Student: The target is thioredoxin, a small protein that reduces disulfide bonds in other proteins. The site is the surface around its active-site cysteines, along with the neighboring loops and helices.

Here is the target: MVDAGDDDFTEVAERADVPVVVDLWATWCGPCRMVSPALEKVATDLAGRIKLVKVDVDKNPRLSRRFEVQAVPTLLILDRGETVARQAGAAPAPALRRWVEQSITTRKG

And here is the starting minibinder, 87 residues long: GLERLRRDLEAFREEFRGDPAFGAGPDNPPLEYREVEDEDGEPAIAYRMPLRDDPDEPEDLARRRRRVARRSFRRFERILRRWERER

The two are predicted to dock like this:
Amino acid sequence: MVDAGDDDFTEVAERADVPVVVDLWATWCGPCRMVSPALEKVATDLAGRIKLVKVDVDKNPRLSRRFEVQAVPTLLILDRGETVARQAGAAPAPALRRWVEQSITTRKG
Amino acid sequence: GLERLRRDLEAFREEFRGDPAFGAGPDNPPLEYREVEDEDGEPAIAYRMPLRDDPDEPEDLARRRRRVARRSFRRFERILRRWERER
Repeated sequence: MVDAGDDDFTEVAERADVPVVVDLWATWCGPCRMVSPALEKVATDLAGRIKLVKVDVDKNPRLSRRFEVQAVPTLLILDRGETVARQAGAAPAPALRRWVEQSITTRKG
Repeated sequence: GLERLRRDLEAFREEFRGDPAFGAGPDNPPLEYREVEDEDGEPAIAYRMPLRDDPDEPEDLARRRRRVARRSFRRFERILRRWERER
């Protein structure tokens, strides 16, 4: 999972060749600590079809405002810089996997 | 079961309802949650912490908010772990 911020988000996340799952988090957020390992498991199961990026909302106010972050964690899926899905909060890995797979699969329509 | 989980979560929400560290009103709790389904169709809980962004907030209140948020999540996590053991 890769860190990104206000100054490098375009390069790290928006120009990626695969869909990007963005984890918007904060250091004081207990639930945020559980999301990273769940997403790493999902990424492993998807055999590299997604990239994982995390953004600290306290350190990156422009991204926080851009994505209108009102709660942490907030998860986004980007495809070539466009937000194609948004998930409210942390959940167990099986629920996150369902959400990610559904979001990247429905893009083929 | 799920009825006990829902009662435990409501009591949890009520304990922290209206804490001045999280702003005005009963609808601004330190933790938001909702029921979802996992990939097998079984019940699961998604949860997140509201972000408060007030640059004029006194530092003492900000520290209290962070302490309450950490404590509330530990309480919430214990409720979930008990429910998961009983499933």

Tutor: All the structures and binding outcomes we discuss are computed, not measured. The starting design has no reliably predicted position on the target. Each mutant is made from the running best, which is the starting design for now.

Student: Can I order F73H without worrying about losing binding?

Tutor: No, predicted binding drops. This puts a smaller, more polar ring in the binder's second helix, but neither version docks reliably, so contacts can't explain the drop.

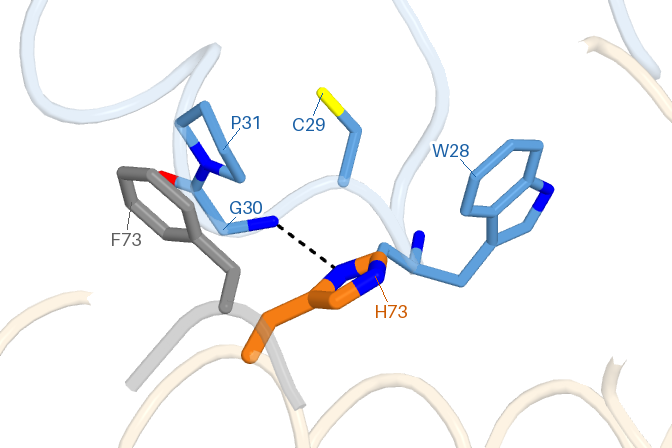
F73H near target Trp28 through Pro31, with the old binder laid onto the new pose, the old side chain in gray, the new one in orange and target residues in blue. Only one of the repeated predictions is pictured each time, with dashes for its possible hydrogen bonds; the description keeps to bonds found in a majority of the models.

Student: Where does the R66H mutant land relative to the running best?

Tutor: Below it, by prediction. The same helix trades a long, positive side chain for a compact ring, and there is still no dependable interface to interpret.

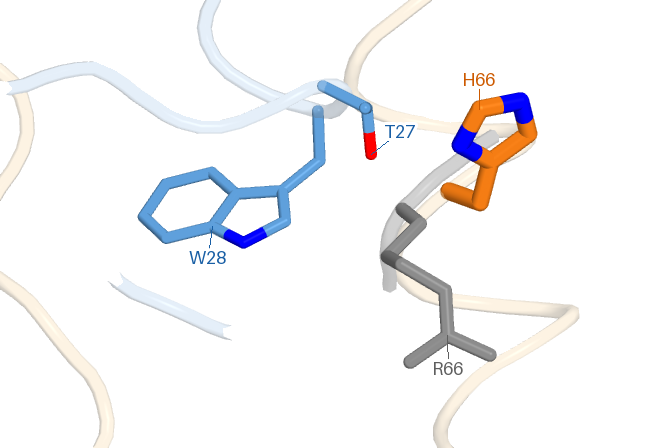
R66H near target Thr27 and Trp28, with the old binder laid onto the new pose.

Student: Quick sanity check on E37K, E39R and R70M together: gain, loss, or wash?

Tutor: A predicted wash. Reversing charges in the binder's first strand and the following loop, while removing one from its second helix, leaves the placement uncertain. The starting design stays.

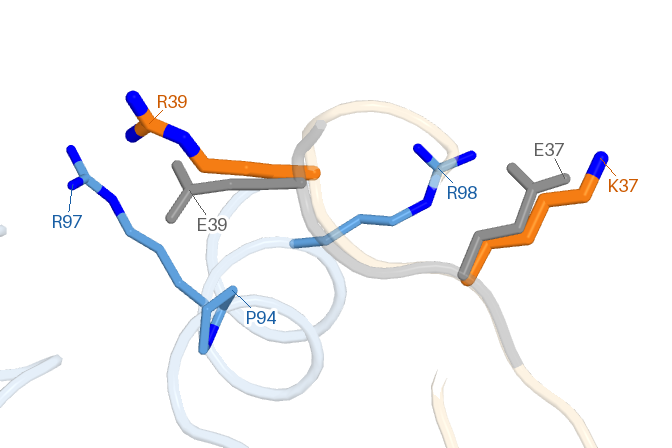
E37K and E39R near target Pro94, Arg97 and Arg98.

Student: Is R48P safe to order?

Tutor: No, binding is expected to fall. Proline lacks a backbone NH and may disturb the binder's second strand, though there is no trustworthy complex to check that against.

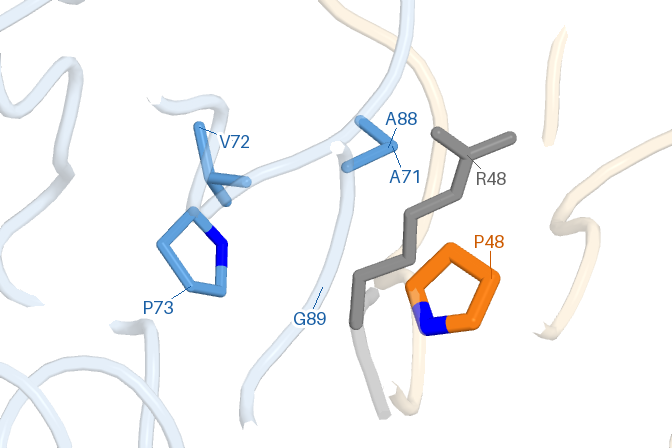
R48P near target Ala71, Val72, Pro73, Ala88 and Gly89.

Student: Where does F73D land?

Tutor: Below the running best in the predictions. A small acid replaces an aromatic ring, but the docking remains unresolved, and so does the cause.

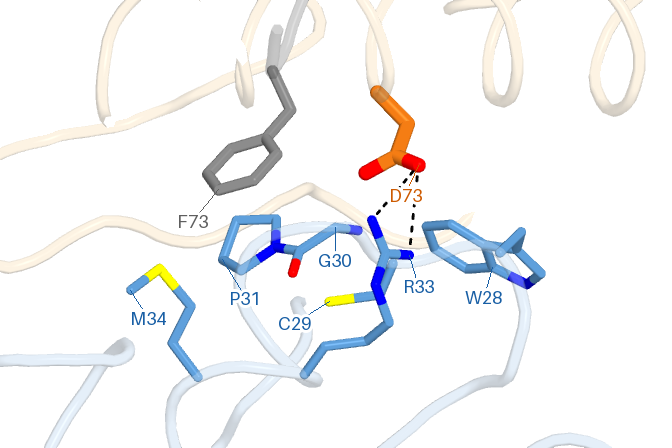
F73D near target Trp28 through Pro31, Arg33 and Met34.

Student: R48S, D53N and R66H together: gain, loss, or wash?

Tutor: A large predicted gain, and this becomes the running best. The binder now has a well-defined placement. Its Ser48 grazes target Ala71, Val72, Pro73 and Gly89. Its loop residue Asn53 hydrogen-bonds to the backbone of target Val69, and its His66 both rests against and hydrogen-bonds to target Trp28.

Serine may fit where arginine is too bulky, and asparagine can donate a hydrogen bond where aspartate cannot. Still, no single mutation gets the credit, and R66H alone fares worse than the start.

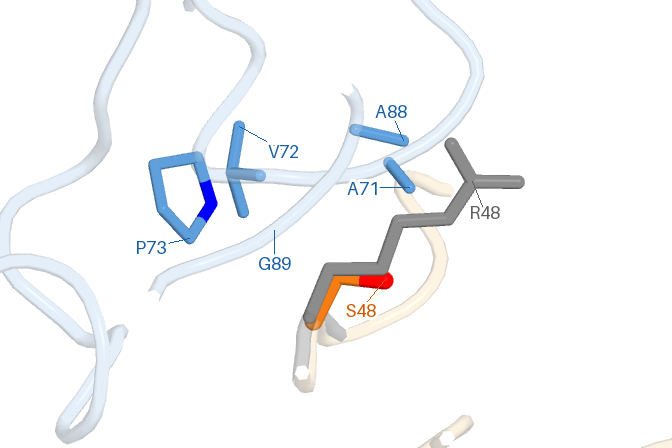
R48S near target Ala71, Val72, Pro73, Ala88 and Gly89.

Student: Can I add R34H, E39W and M49W without losing binding?

Tutor: No, modelled binding drops. In the binder's first strand, Arg34 hydrogen-bonds to the backbone of target Ala88, which His34 only brushes. Binder Trp39 keeps the glutamate's packing against target Pro94 and Arg98 and adds a backbone hydrogen bond to that proline.

The binder's loop residue Met49 lies against target Trp28, Cys29 and Pro31. Tryptophan retains only Pro31 of these, plus the backbone bond to target Val72. New contacts elsewhere, such as binder Leu80 with target Met34, apparently don't compensate, but the three effects can't be separated.

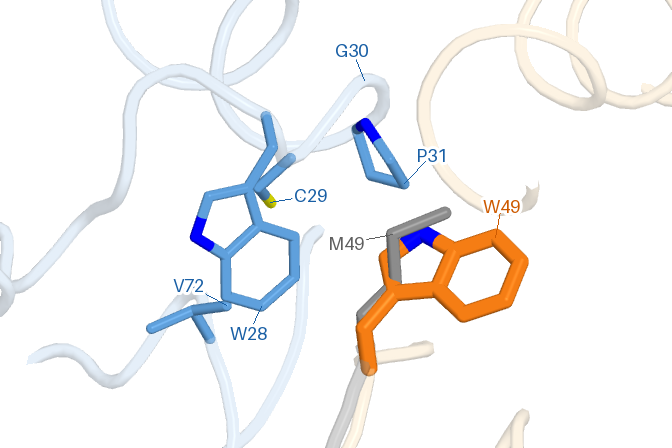
M49W near target Trp28 through Pro31 and Val72.

Student: Where does the mutant with S48E, H66E and F73D land?

Tutor: Far below the running best, by prediction, and it no longer docks reliably. Acids replace the serine near target Ala71, the histidine on target Trp28, and the phenylalanine covering target Gly30 and Pro31. Burying charges against these largely nonpolar patches is probably costly, though each one's share is unknown.

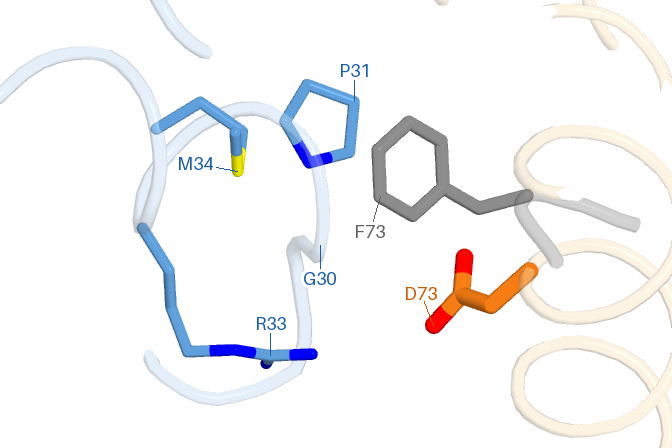
F73D near target Gly30, Pro31, Arg33 and Met34, with the mutant laid onto the earlier design's pose.

Student: Quick check on F73H in this background: gain, loss, or wash?

Tutor: A large computed loss. Histidine still covers target Gly30 and Pro31, while binder Glu39 loses its packing against target Arg98. The local contacts say little, but I infer that this patch prefers phenylalanine's larger, nonpolar face.

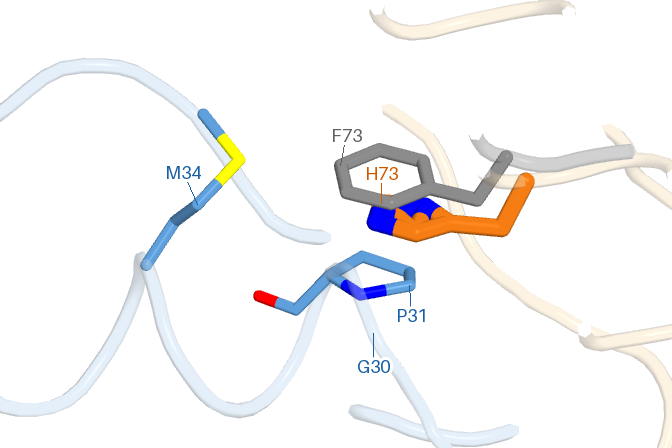
F73H near target Gly30, Pro31 and Met34.

Student: Can I order E32S without worrying?

Tutor: No, predicted binding falls. Neither side chain at this first-strand position touches the target consistently. Yet binder Glu39 stops packing against target Arg98, and binder His66 loses its hydrogen bond to target Trp28. The effect seems indirect, by an unclear route.

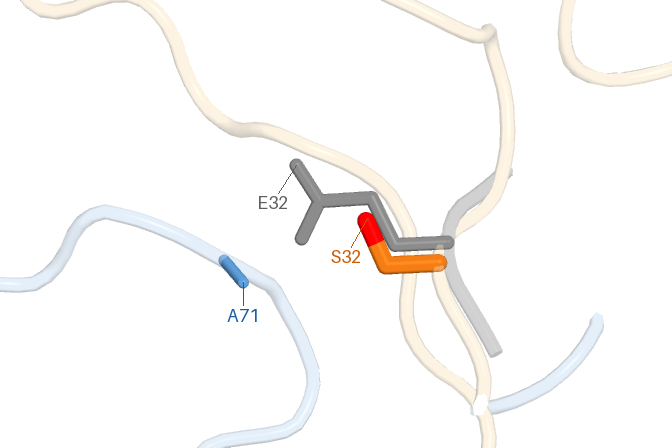
E32S with target Ala71.

Student: Where does V36I land?

Tutor: Above the running best in predicted binding, so it is carried forward. Val36, in the binder's first strand, makes no lasting target contact, whereas isoleucine just reaches target Ala91 and Ala95. Its extra carbon may help cover those small, nonpolar side chains.

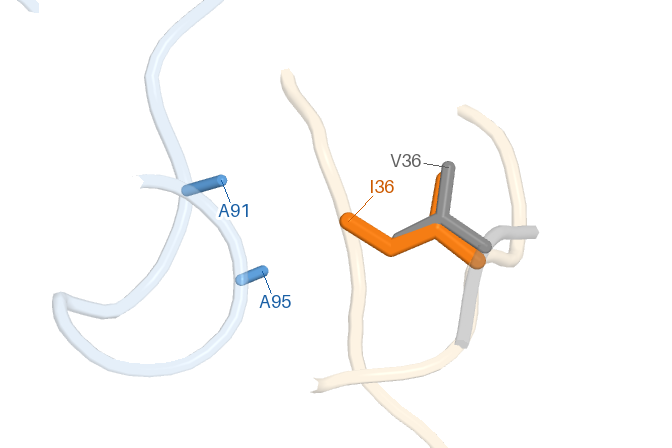
V36I near target Ala91 and Ala95.

Student: And S48F: gain, loss, or wash?

Tutor: A large predicted loss. Where serine only skims the surface, phenylalanine presses against target Ala71 and Gly89, and binder Arg70 gains contact with target Trp28. Closer contact isn't necessarily better. The strand may have little room here, which would also fit the uncertain docking with arginine.

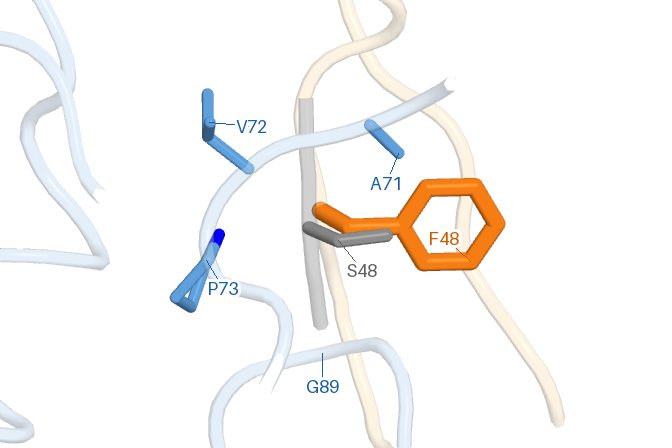
S48F near target Ala71, Val72, Pro73 and Gly89.

Student: Can I order A69Q without losing binding?

Tutor: Yes, binding is predicted to improve, and this becomes the running best. Ala69, in the binder's second helix, hardly reaches target Trp28, while glutamine lies against it. Binder Leu51 also gains packing with target Val72. The longer side chain plausibly covers more of the tryptophan ring.

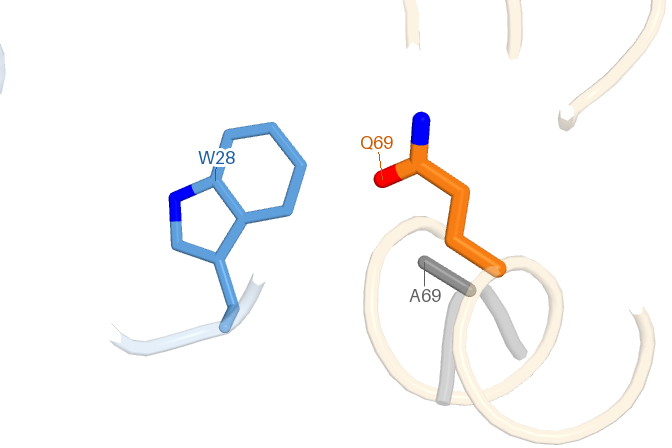
A69Q near target Trp28.

Student: Where does M49Y land?

Tutor: Far below the running best, as computed. Tyrosine keeps methionine's contacts with target Trp28, Cys29, Pro31 and Val72, but other binder residues suffer. Leu51 loses target Val57, Asn53 loses its bond to target Val69, and Gln69 comes off target Trp28. A rigid ring may fit less well than flexible methionine, consistent with the earlier mutant containing M49W.

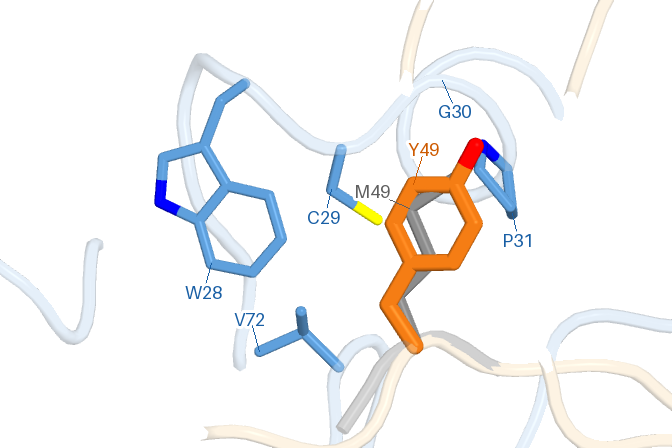
M49Y near target Trp28 through Pro31 and Val72.

Student: Sanity check on I36L: gain, loss, or wash?

Tutor: A wash in the predictions, so isoleucine stays. Leucine trades light contact with target Ala91 and Ala95 for firmer packing on the latter, and binder Asp38 gains a backbone hydrogen bond to target Arg98. Either nonpolar side chain seems to serve.

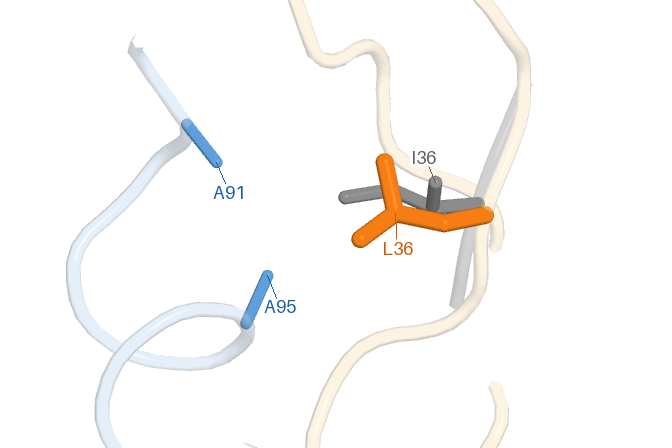
I36L near target Ala91 and Ala95.

Student: Is I36N safe to order?

Tutor: No, binding is expected to drop. Asparagine makes no consistent contact with those alanines. Binder Ala44 leaves target Pro92, while binder Glu39 leaves target Pro94 and switches its salt bridge from target Arg97 to Arg98. Taken with valine and leucine, this suggests the position needs both reach and nonpolar character.

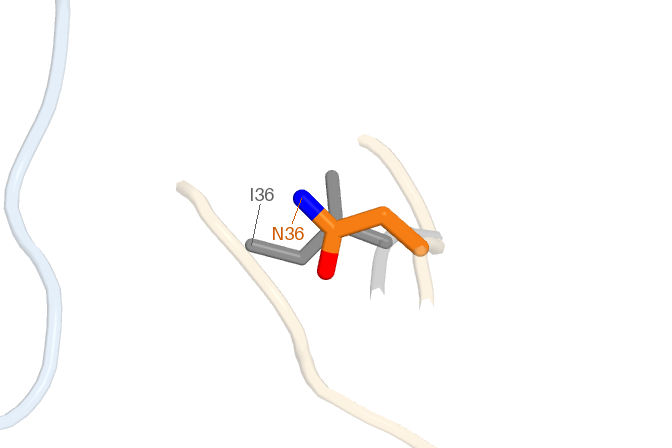
I36N, with the old binder laid onto the new pose and no target residue close enough to draw.

Student: Where does the mutant with D38Y, L51A and F73H land?

Tutor: Far below the running best, by prediction, with no dependable placement left. Beforehand, binder Asp38 sits against target Pro94 and Ala95, and the binder's loop residue Leu51 nestles among target Trp28, Val57 and Val69 through Val72. Alanine probably leaves that space underfilled. However, F73H alone is already very costly in an earlier background, so we can't assign blame to the other two.

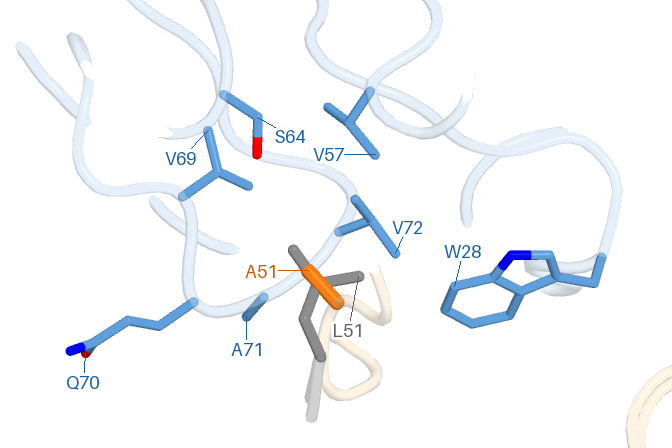
L51A near target Trp28, Val57, Ser64 and Val69 through Val72.

Student: A46D: gain, loss, or wash?

Tutor: A large modelled loss. Ala46, in the binder's second strand, lightly touches target Gln87, Ala88, Ala90 and Ala91, and aspartate keeps only Ala88 and Ala90. Binder Arg34 loses its bond to target Ala88, binder Glu39 its salt bridge to target Arg97, and binder Ala44 its packing on target Pro92. Added bulk and charge may unseat this part of the sheet.

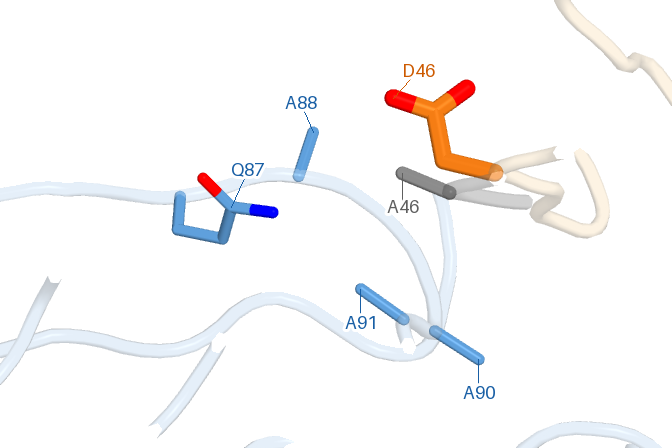
A46D near target Gln87, Ala88, Ala90 and Ala91.

Student: Which design is best overall?

Tutor: The one carrying V36I, R48S, D53N, R66H and A69Q. Its predicted binding is far better than the start's, and its interface is modelled with confidence.

Its sequence is: GLERLRRDLEAFREEFRGDPAFGAGPDNPPLEYREIEDEDGEPAIAYSMPLRNDPDEPEDLARRRHRVQRRSFRRFERILRRWERER

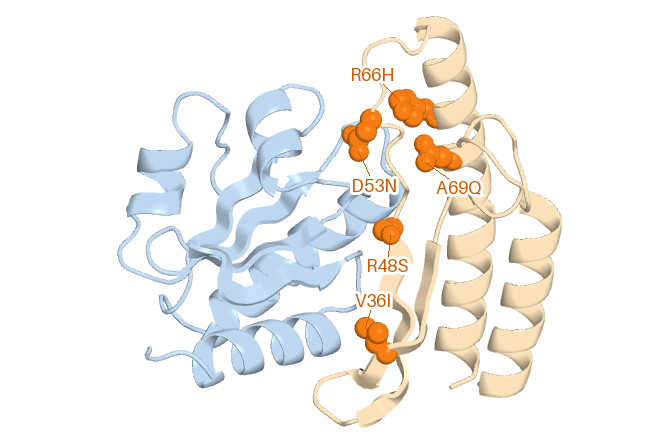
The whole final complex, with the target in pale blue, the binder in pale orange and side chains that differ from the start as orange spheres.

Student: So what does this target want from a binder?

Tutor: The predictions favor backbone pairing surrounded by nonpolar packing. Binder Tyr47, Met49 and Leu51 form backbone hydrogen bonds with target Ala90, Val72 and Gln70, respectively, while packing around target Trp28 and Pro31. On the binder, flexible methionine is favored at 49, phenylalanine at 73, and isoleucine or leucine at 36. Binder Gln69 has the reach to join His66 against target Trp28.

Polar contacts complete the modelled interface, though no mutant isolates their value. Binder Asn53 bonds to target Val69, binder Arg34 to target Gln87 and Ala88, and binder Glu37 and Glu39 pair with target Arg98 and Arg97.

The predictions also favor keeping binder positions 46 and 48 small and uncharged, as alanine and serine, and retaining binder Glu32 despite its lack of steady contact. They disfavor proline at 48, aromatic rings at 48 or 49, and polar replacements at 36 or 73.